Minibinder mutations against a cysteine-rich CPCC domain protein

The binder covered a mixed surface on a cysteine-rich CPCC domain-containing protein from Bacillota: a patch of aliphatic and aromatic side chains on short strands and loops, with exposed backbone groups, a glutamate and a pair of arginines alongside. The starting design, a helical minibinder of 92 residues, met this surface mainly through its first, third and fourth helices.

Target sequence: MGYRCLCCGYLTLPVPDREAIGYICPVCFWENDVFLKKYTHKSACNRSLTLQEGEKNFIKFGACQERLVQYVREPKEEEIPPYYS

Starting binder sequence: QKRERERELDEEEKLKIAYLKGKPASKKVLKAIEEMVIKRVLGLFSKKNRREFKRLIKAFFRQFSYTGFDLKYVLRRLERLVPQFKEWIANQ

Structure prediction before any mutation:
């Protein structure tokens, strides 16, 4: 039922990412940025991080920004894609 | 890369946290706020762009019936979204 967050890959979005204007992923804290054209473009609403950097930070720390790790939650079972660990 | 854990949260980050912890707002409340915002900002757009702008604003408010809602966050985000929408429409 959920849609993939572009940063962490979990199915946390209530609508597809192109429609999720300003939605903040509860698992990685990435604010969905519908104006972001490329994976390597800076996202002003995410402290000028790119999706690439946010993804790396999530893998390394558990949130798109290390300082925010205590404010996210683990994904729910229904939010975990079949091939995502 | 520096550890960011020790820096204080700024106001925007506090508002995003409030959003994540908030409850969804009722559709009636959201529609009233949405209509007020549209009324206030619609005149900033040419008549031919108003339909698309209304569509984007409605999409933005739709999420708050499913996710947390925080009025301060919504207003802060709209201040940034309106110029982004103008730029996006101009580049279509």

All structures and outcomes were computed, and none was measured. Each candidate was made by mutating the incumbent, the best design up to that point, and was compared with it.

1. With methionine in place of Lys16 and isoleucine in place of Phe60, the binder's predicted hold on the target loosened greatly. No reliable complex could be modelled. Binder Lys16, in helix 1, had lain against target Ile24 and Phe29, formed a salt bridge with Glu31 and hydrogen-bonded to the Cys45 backbone. Methionine could supply only the nonpolar part of that role. In helix 3, binder Phe60 had covered target Ile21, which a smaller side chain might not reach. Either mutation could have been responsible.

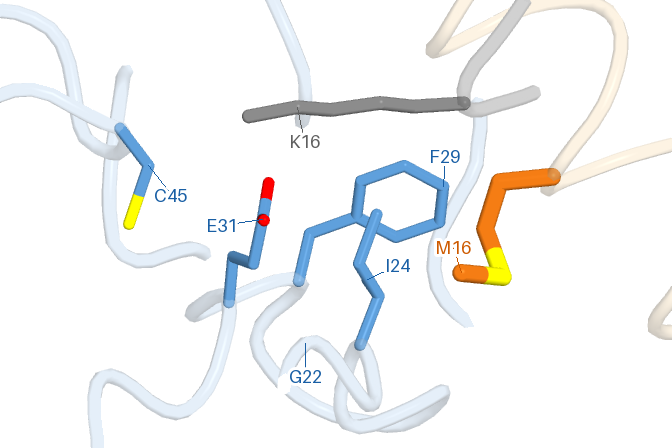
Methionine in place of binder Lys16 near target Ile24, Phe29, Glu31 and Cys45, with the old side chain gray, the new one orange and target residues blue. The close-ups each come from a single predicted structure, whose polar contacts are dashed; the text follows the consensus of the predictions, so the two can differ.

2. The candidate with asparagine in place of Lys16, threonine in place of Tyr73 and valine in place of Trp88 was predicted to bind far less tightly than the incumbent. Its placement on the target was uncertain. Asparagine lacked the charge and reach of lysine. In helix 4, binder Tyr73 had hydrogen-bonded to the backbone of target Gly22 and leaned on Ile24, while binder Trp88 had rested on target Phe35. Shortening all of them probably removed too much, although their shares could not be separated.

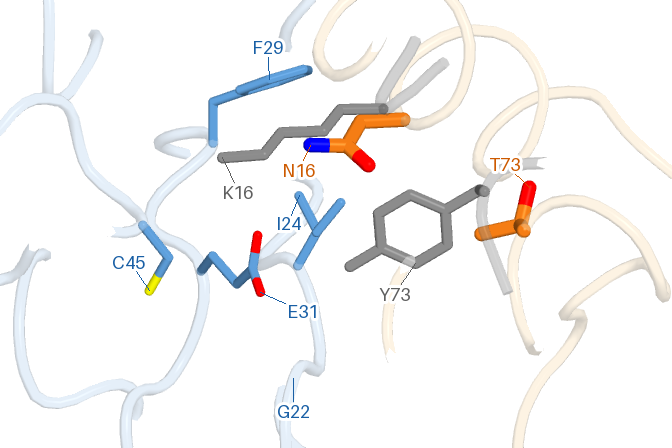
Asparagine in place of binder Lys16 and threonine in place of Tyr73, with target Gly22, Ile24, Phe29, Glu31 and Cys45.

3. Serine in place of Glu12, together with arginine in place of Glu13, made the binder bind much worse in the prediction. No dependable pose emerged. Binder Glu12, in helix 1, had sat near the like charge of target Glu31, so serine might have offered relief. Binder Glu13, however, had formed salt bridges with target Arg47 and Arg67. A positive charge facing those arginines was the likelier cause, though it was not tested alone.

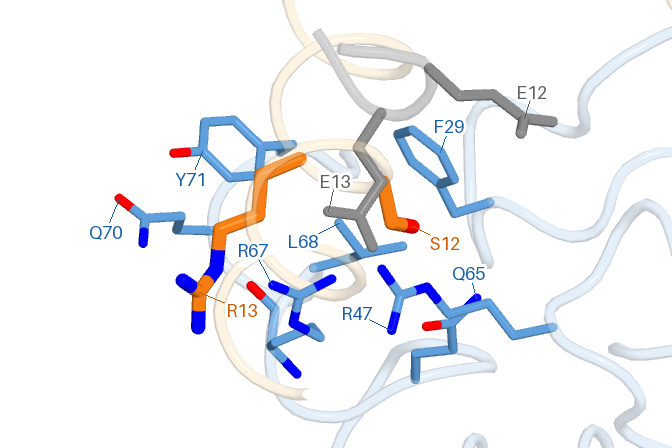
Arginine in place of binder Glu13 and serine in place of Glu12, laid onto the incumbent's pose near target Phe29, Arg47, Arg67 and Tyr71.

4. Valine in place of Ile17 and leucine in place of Ala59 shifted predicted binding favorably. In helix 1, binder Val17 kept the contacts isoleucine had made with target Phe29 and Tyr71. In helix 3, binder Ala59 had only grazed target Ile21, whereas leucine reached Glu19. The added contact area may have helped, but neither mutation could be credited alone. Both were carried forward in the new incumbent.

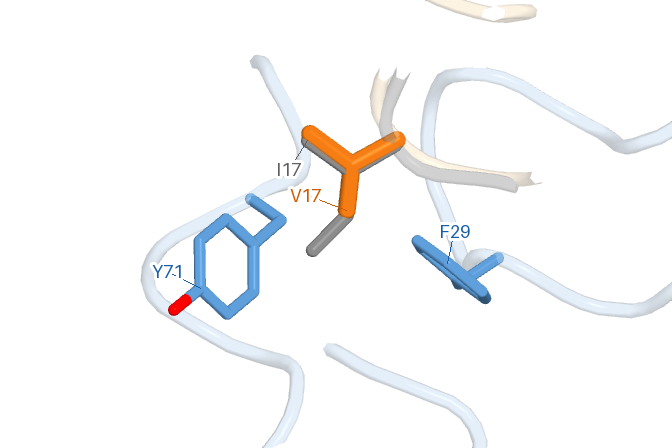
Valine in place of binder Ile17, with target Phe29 and Tyr71.

5. With lysine in place of Trp88, predicted affinity was about the same as the incumbent's. The lysine still lay against target Phe35, presumably through its hydrocarbon stem, although binder Leu56 lost touch with target Ile21. An aromatic ring therefore seemed unnecessary at position 88. The mutation was not kept.

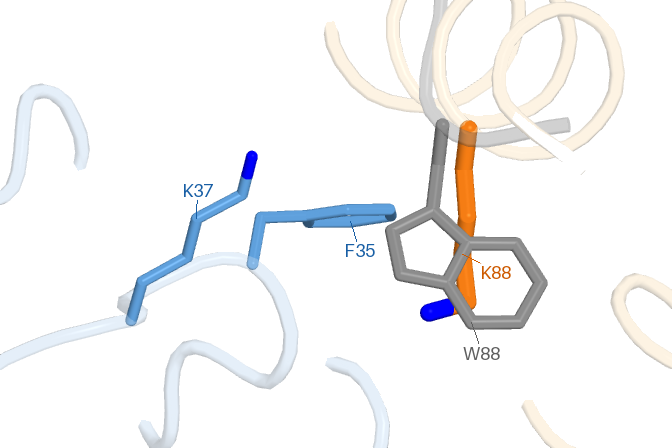
Lysine in place of binder Trp88, with target Phe35 and Lys37.

6. Tyrosine in place of Leu59 was a probable impairment to binding. The ring still met target Glu19, and binder Thr67 gained contact with target Pro14. However, binder Tyr19 lost a hydrogen bond to the backbone of target Ile24, and binder Arg77 and Leu81 lost their packing against target Glu31 and Ile21, respectively. The bulkier residue may have disturbed the seating of the helices. Leucine stayed.

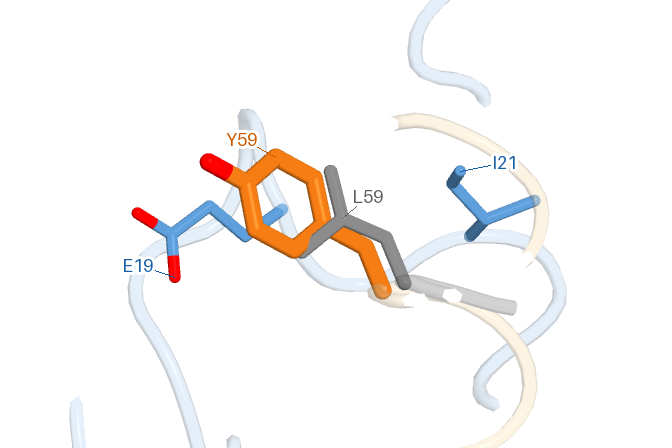
Tyrosine in place of binder Leu59, with target Glu19 and Ile21.

7. With alanine in place of Leu59, glutamine in place of Tyr73 and methionine in place of Leu81, the modelled hold loosened. Binder Ala59 touched target Ile21 instead of Glu19. Binder Gln73 made no lasting contact, where tyrosine had met target Ile24 and hydrogen-bonded to Glu31 and the Gly22 backbone. Binder Arg77 took up a bond to that backbone but stopped packing against Glu31. In helix 4, binder Met81 only brushed target Ile21 and Phe35, against which leucine had nestled. Any of these losses could have contributed.

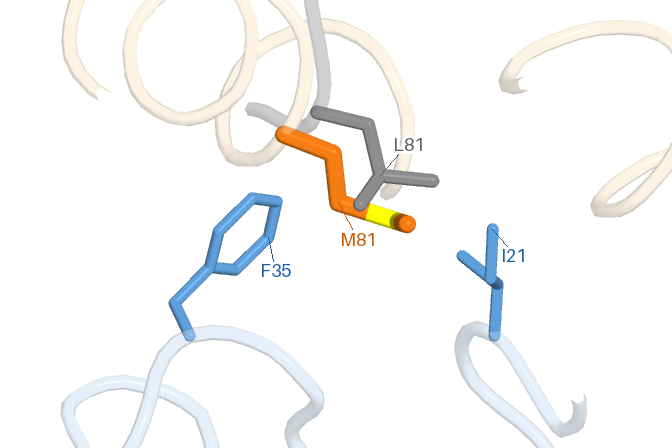
Methionine in place of binder Leu81, with target Ile21 and Phe35.

8. The candidate with leucine in place of Phe53 was predicted to bind about as tightly as the incumbent. Neither side chain at this helix 3 position engaged the target consistently, which fitted the result. Binder Leu81 slipped off target Phe35 at no evident cost. The incumbent stood.

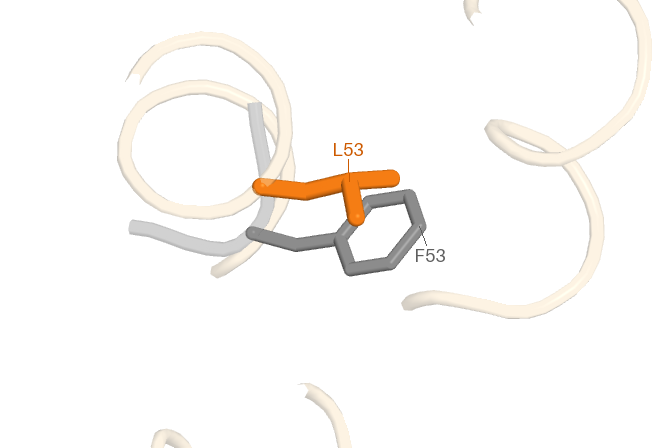
Leucine in place of binder Phe53, with no target residue close enough to be drawn.

9. Alanine in place of the binder's Gly22 made it bind better in the prediction. The contacts did not explain this. Neither residue, in the loop after helix 1, held on to the target, and binder Tyr19 lost its hydrogen bond to target Ile24 while binder Leu56 left target Ile21. Alanine restricts the backbone more than glycine and may have steadied the loop. This candidate became the incumbent.

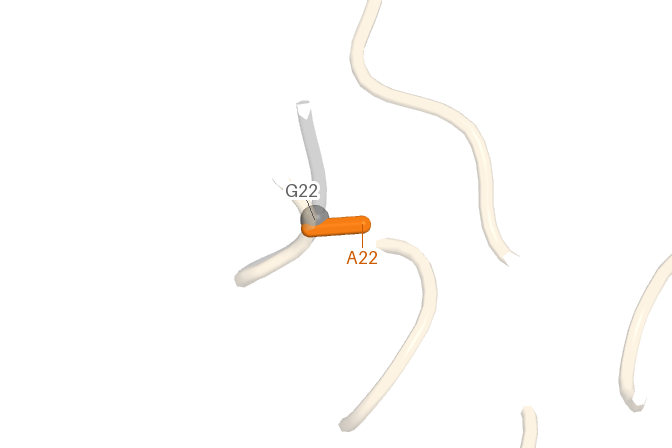
Alanine in place of binder Gly22, with no target residue close enough to be drawn.

10. Glutamine in place of Tyr19, valine in place of Leu20 and valine in place of Ile33 together shifted computed binding favorably. In helix 1, binder Gln19 gave up the tyrosine's contact with target Ile24, while binder Val20 still fitted against target Ile24, Pro26 and Phe29. Binder position 33, in helix 2, stayed outside the interface.

Elsewhere, binder Lys16 moved its packing from target Phe29 to Glu31, binder Leu56 regained target Ile21, and binder Tyr66 reached target Val15. Binder Leu59 and Arg77 lost packing against target Ile21 and Glu31, respectively. Smaller side chains may have let helix 1 settle better, but no mutation was isolated. All three passed into the new incumbent.

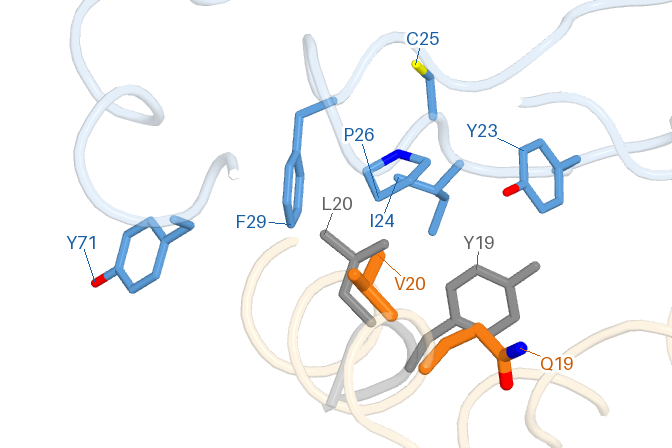
Valine in place of binder Leu20 and glutamine in place of Tyr19, with target Tyr23, Ile24, Pro26 and Phe29.

11. With leucine in place of Lys2 and methionine in place of Trp88, the incumbent's predicted affinity was roughly retained. Binder position 2, in the opening loop, had no stable partner before or after. Binder Met88 lay against target Phe35 as tryptophan and lysine had, again suggesting that a long side chain sufficed. Neither mutation was adopted.

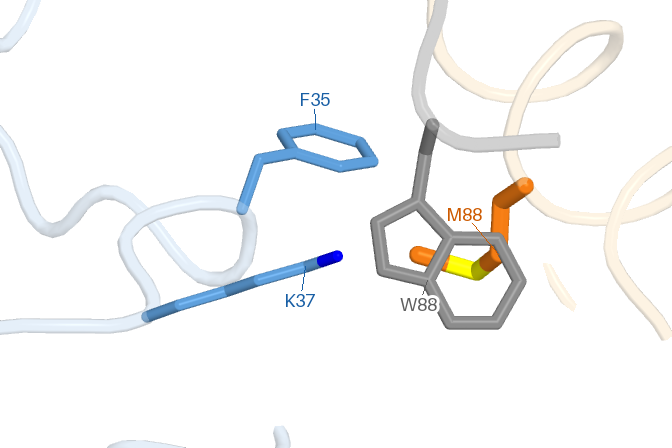
Methionine in place of binder Trp88, with target Phe35 and Lys37.

12. Isoleucine in place of Glu6 was a probable wash for binding. Neither residue at this loop position settled on the target. Binder Leu59 and Leu81 picked up target Ile21 as binder Leu56 released it, and binder Arg77 leaned on target Glu31. The same exchange had appeared in the previous candidate, so it probably reflected play in the modelled interface. The incumbent remained.

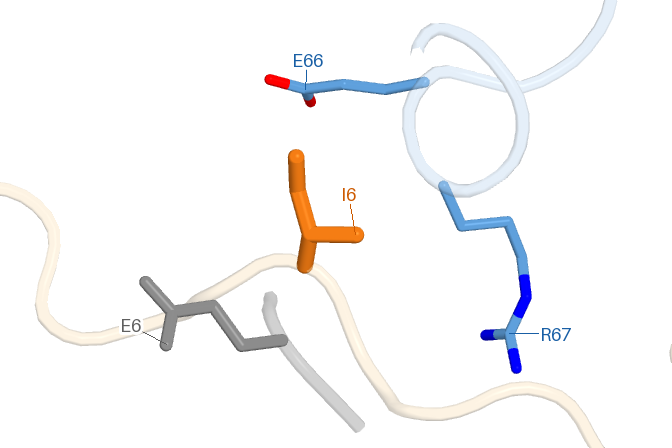
Isoleucine in place of binder Glu6, with target Glu66 and Arg67.

13. With histidine in place of Lys21 and lysine in place of Ser65, the predicted hold was essentially unchanged. Binder His21, at the end of helix 1, just skimmed target Tyr71, which lysine had not engaged. Binder position 65, in helix 3, found no partner with either residue. Both sites seemed too peripheral to matter much, and neither mutation was kept.

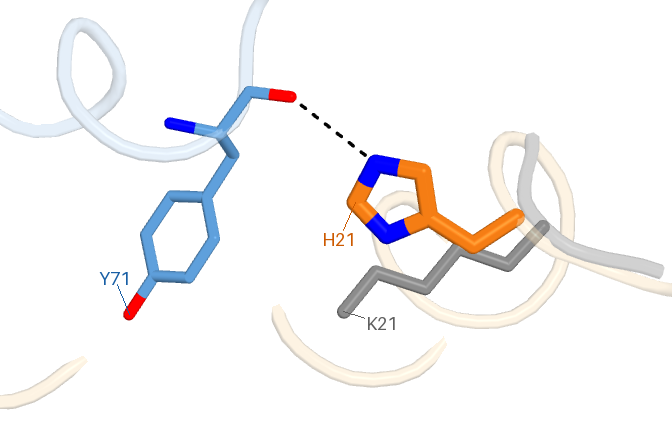
Histidine in place of binder Lys21, with target Tyr71.

14. The candidate with tyrosine in place of Ala18, glutamate in place of Val29 and threonine in place of Tyr73 was predicted to bind far less tightly. It gave no trustworthy complex. Binder Ala18 and Val29, in helices 1 and 2, had made no steady contact with the target, though added bulk or charge might have upset the fold. Threonine lacked the reach that let binder Tyr73 meet target Ile24 and the Gly22 backbone. Every candidate lacking Tyr73 had fared worse, but always alongside other mutations.

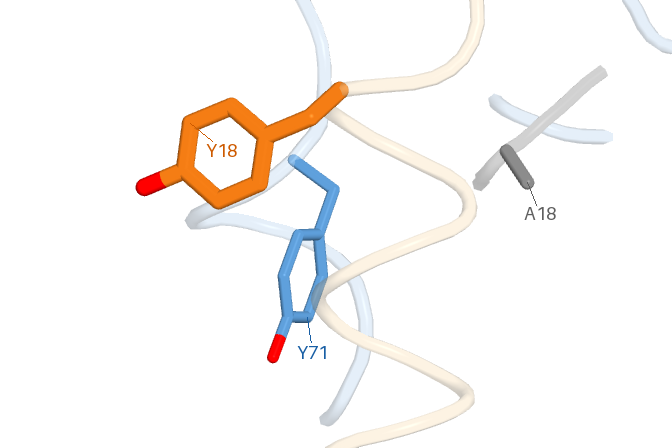
Tyrosine in place of binder Ala18, laid onto the incumbent's pose near target Tyr71.

15. Asparagine in place of Gln63 made the binder bind much worse in the model. Binder Gln63, in helix 3, had hydrogen-bonded to the backbone of target Ile21 and rested against Tyr23. Asparagine, one methylene shorter, touched target Tyr23 and Pro14 but lost that bond. The pose also moved: binder Leu9 went from target Tyr71 to Arg47, and binder Asp10 paired with target Arg67. Since a backbone partner has little freedom to follow a shorter side chain, the length of glutamine probably mattered for holding the binder in register.

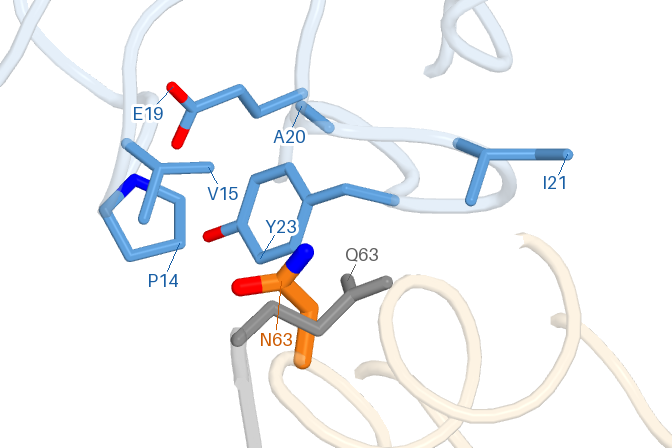
Asparagine in place of binder Gln63, with target Pro14, Ile21 and Tyr23.

16. Aspartate in place of Glu13, serine in place of Ala25 and lysine in place of Arg51 shifted predicted binding unfavorably. Binder Asp13 kept the salt bridges to target Arg47 and Arg67 and also touched Leu68. Binder positions 25, in a loop, and 51, in helix 3, remained outside the interface, but binder Thr67 lost target Pro14 and Tyr23. The shorter acid may have pulled the binder slightly askew, though the other mutations could not be excluded.

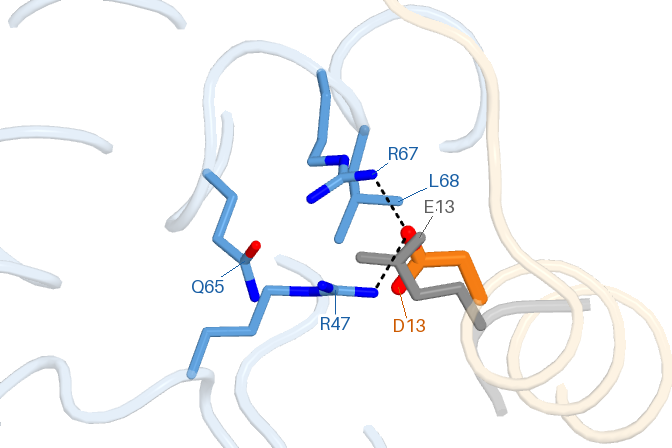
Aspartate in place of binder Glu13, with target Arg47, Gln65, Arg67 and Leu68.

The best design overall was candidate 10, which carried Val17, Gln19, Val20, Ala22, Val33 and Leu59. Its interface was modelled with confidence, and it was predicted to bind far better than the starting design.

Final binder sequence: QKRERERELDEEEKLKVAQVKAKPASKKVLKAVEEMVIKRVLGLFSKKNRREFKRLIKLFFRQFSYTGFDLKYVLRRLERLVPQFKEWIANQ

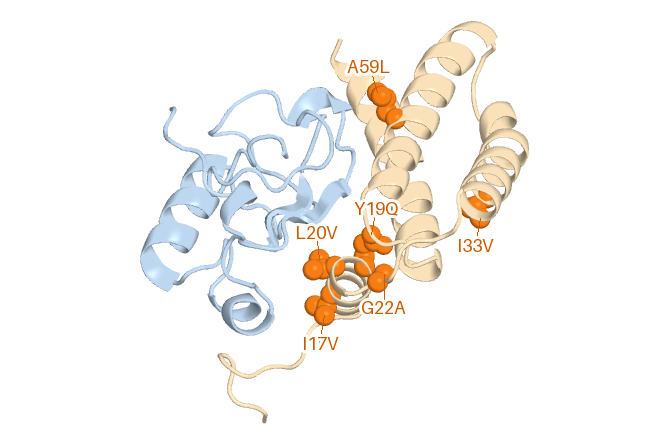
The final complex, with the target pale blue, the binder pale orange and side chains that differed from the start as orange spheres.

Against this target, the predictions favored polar side chains long enough to reach its backbone. The clearest case was binder Gln63, bonded to target Ile21. Binder Tyr73, bonded to target Gly22, and binder Lys16, bonded to target Cys45 and paired with Glu31, also appeared important, though neither was mutated alone. The favored charges were complementary: binder Asp10 and Glu13 faced target Arg47, with Glu13 also reaching Arg67, while binder Arg77 and Arg80 faced target Glu31 and binder Arg62 faced target Glu19.

For packing, the predictions favored modest aliphatic side chains on helix 1, with binder Val17 and Val20 against the target patch formed by Ile24, Pro26, Phe29 and Tyr71. Binder Leu56 and Phe60 covered target Ile21, and binder Leu59 met target Glu19. Target Phe35 accepted tryptophan, lysine or methionine at binder position 88, and alanine was preferred to glycine in the binder loop at position 22. The predictions argued against shortening binder Gln63 or putting tyrosine at position 59 and, less conclusively, against replacing Lys16 or Tyr73 or reversing the charge at position 13.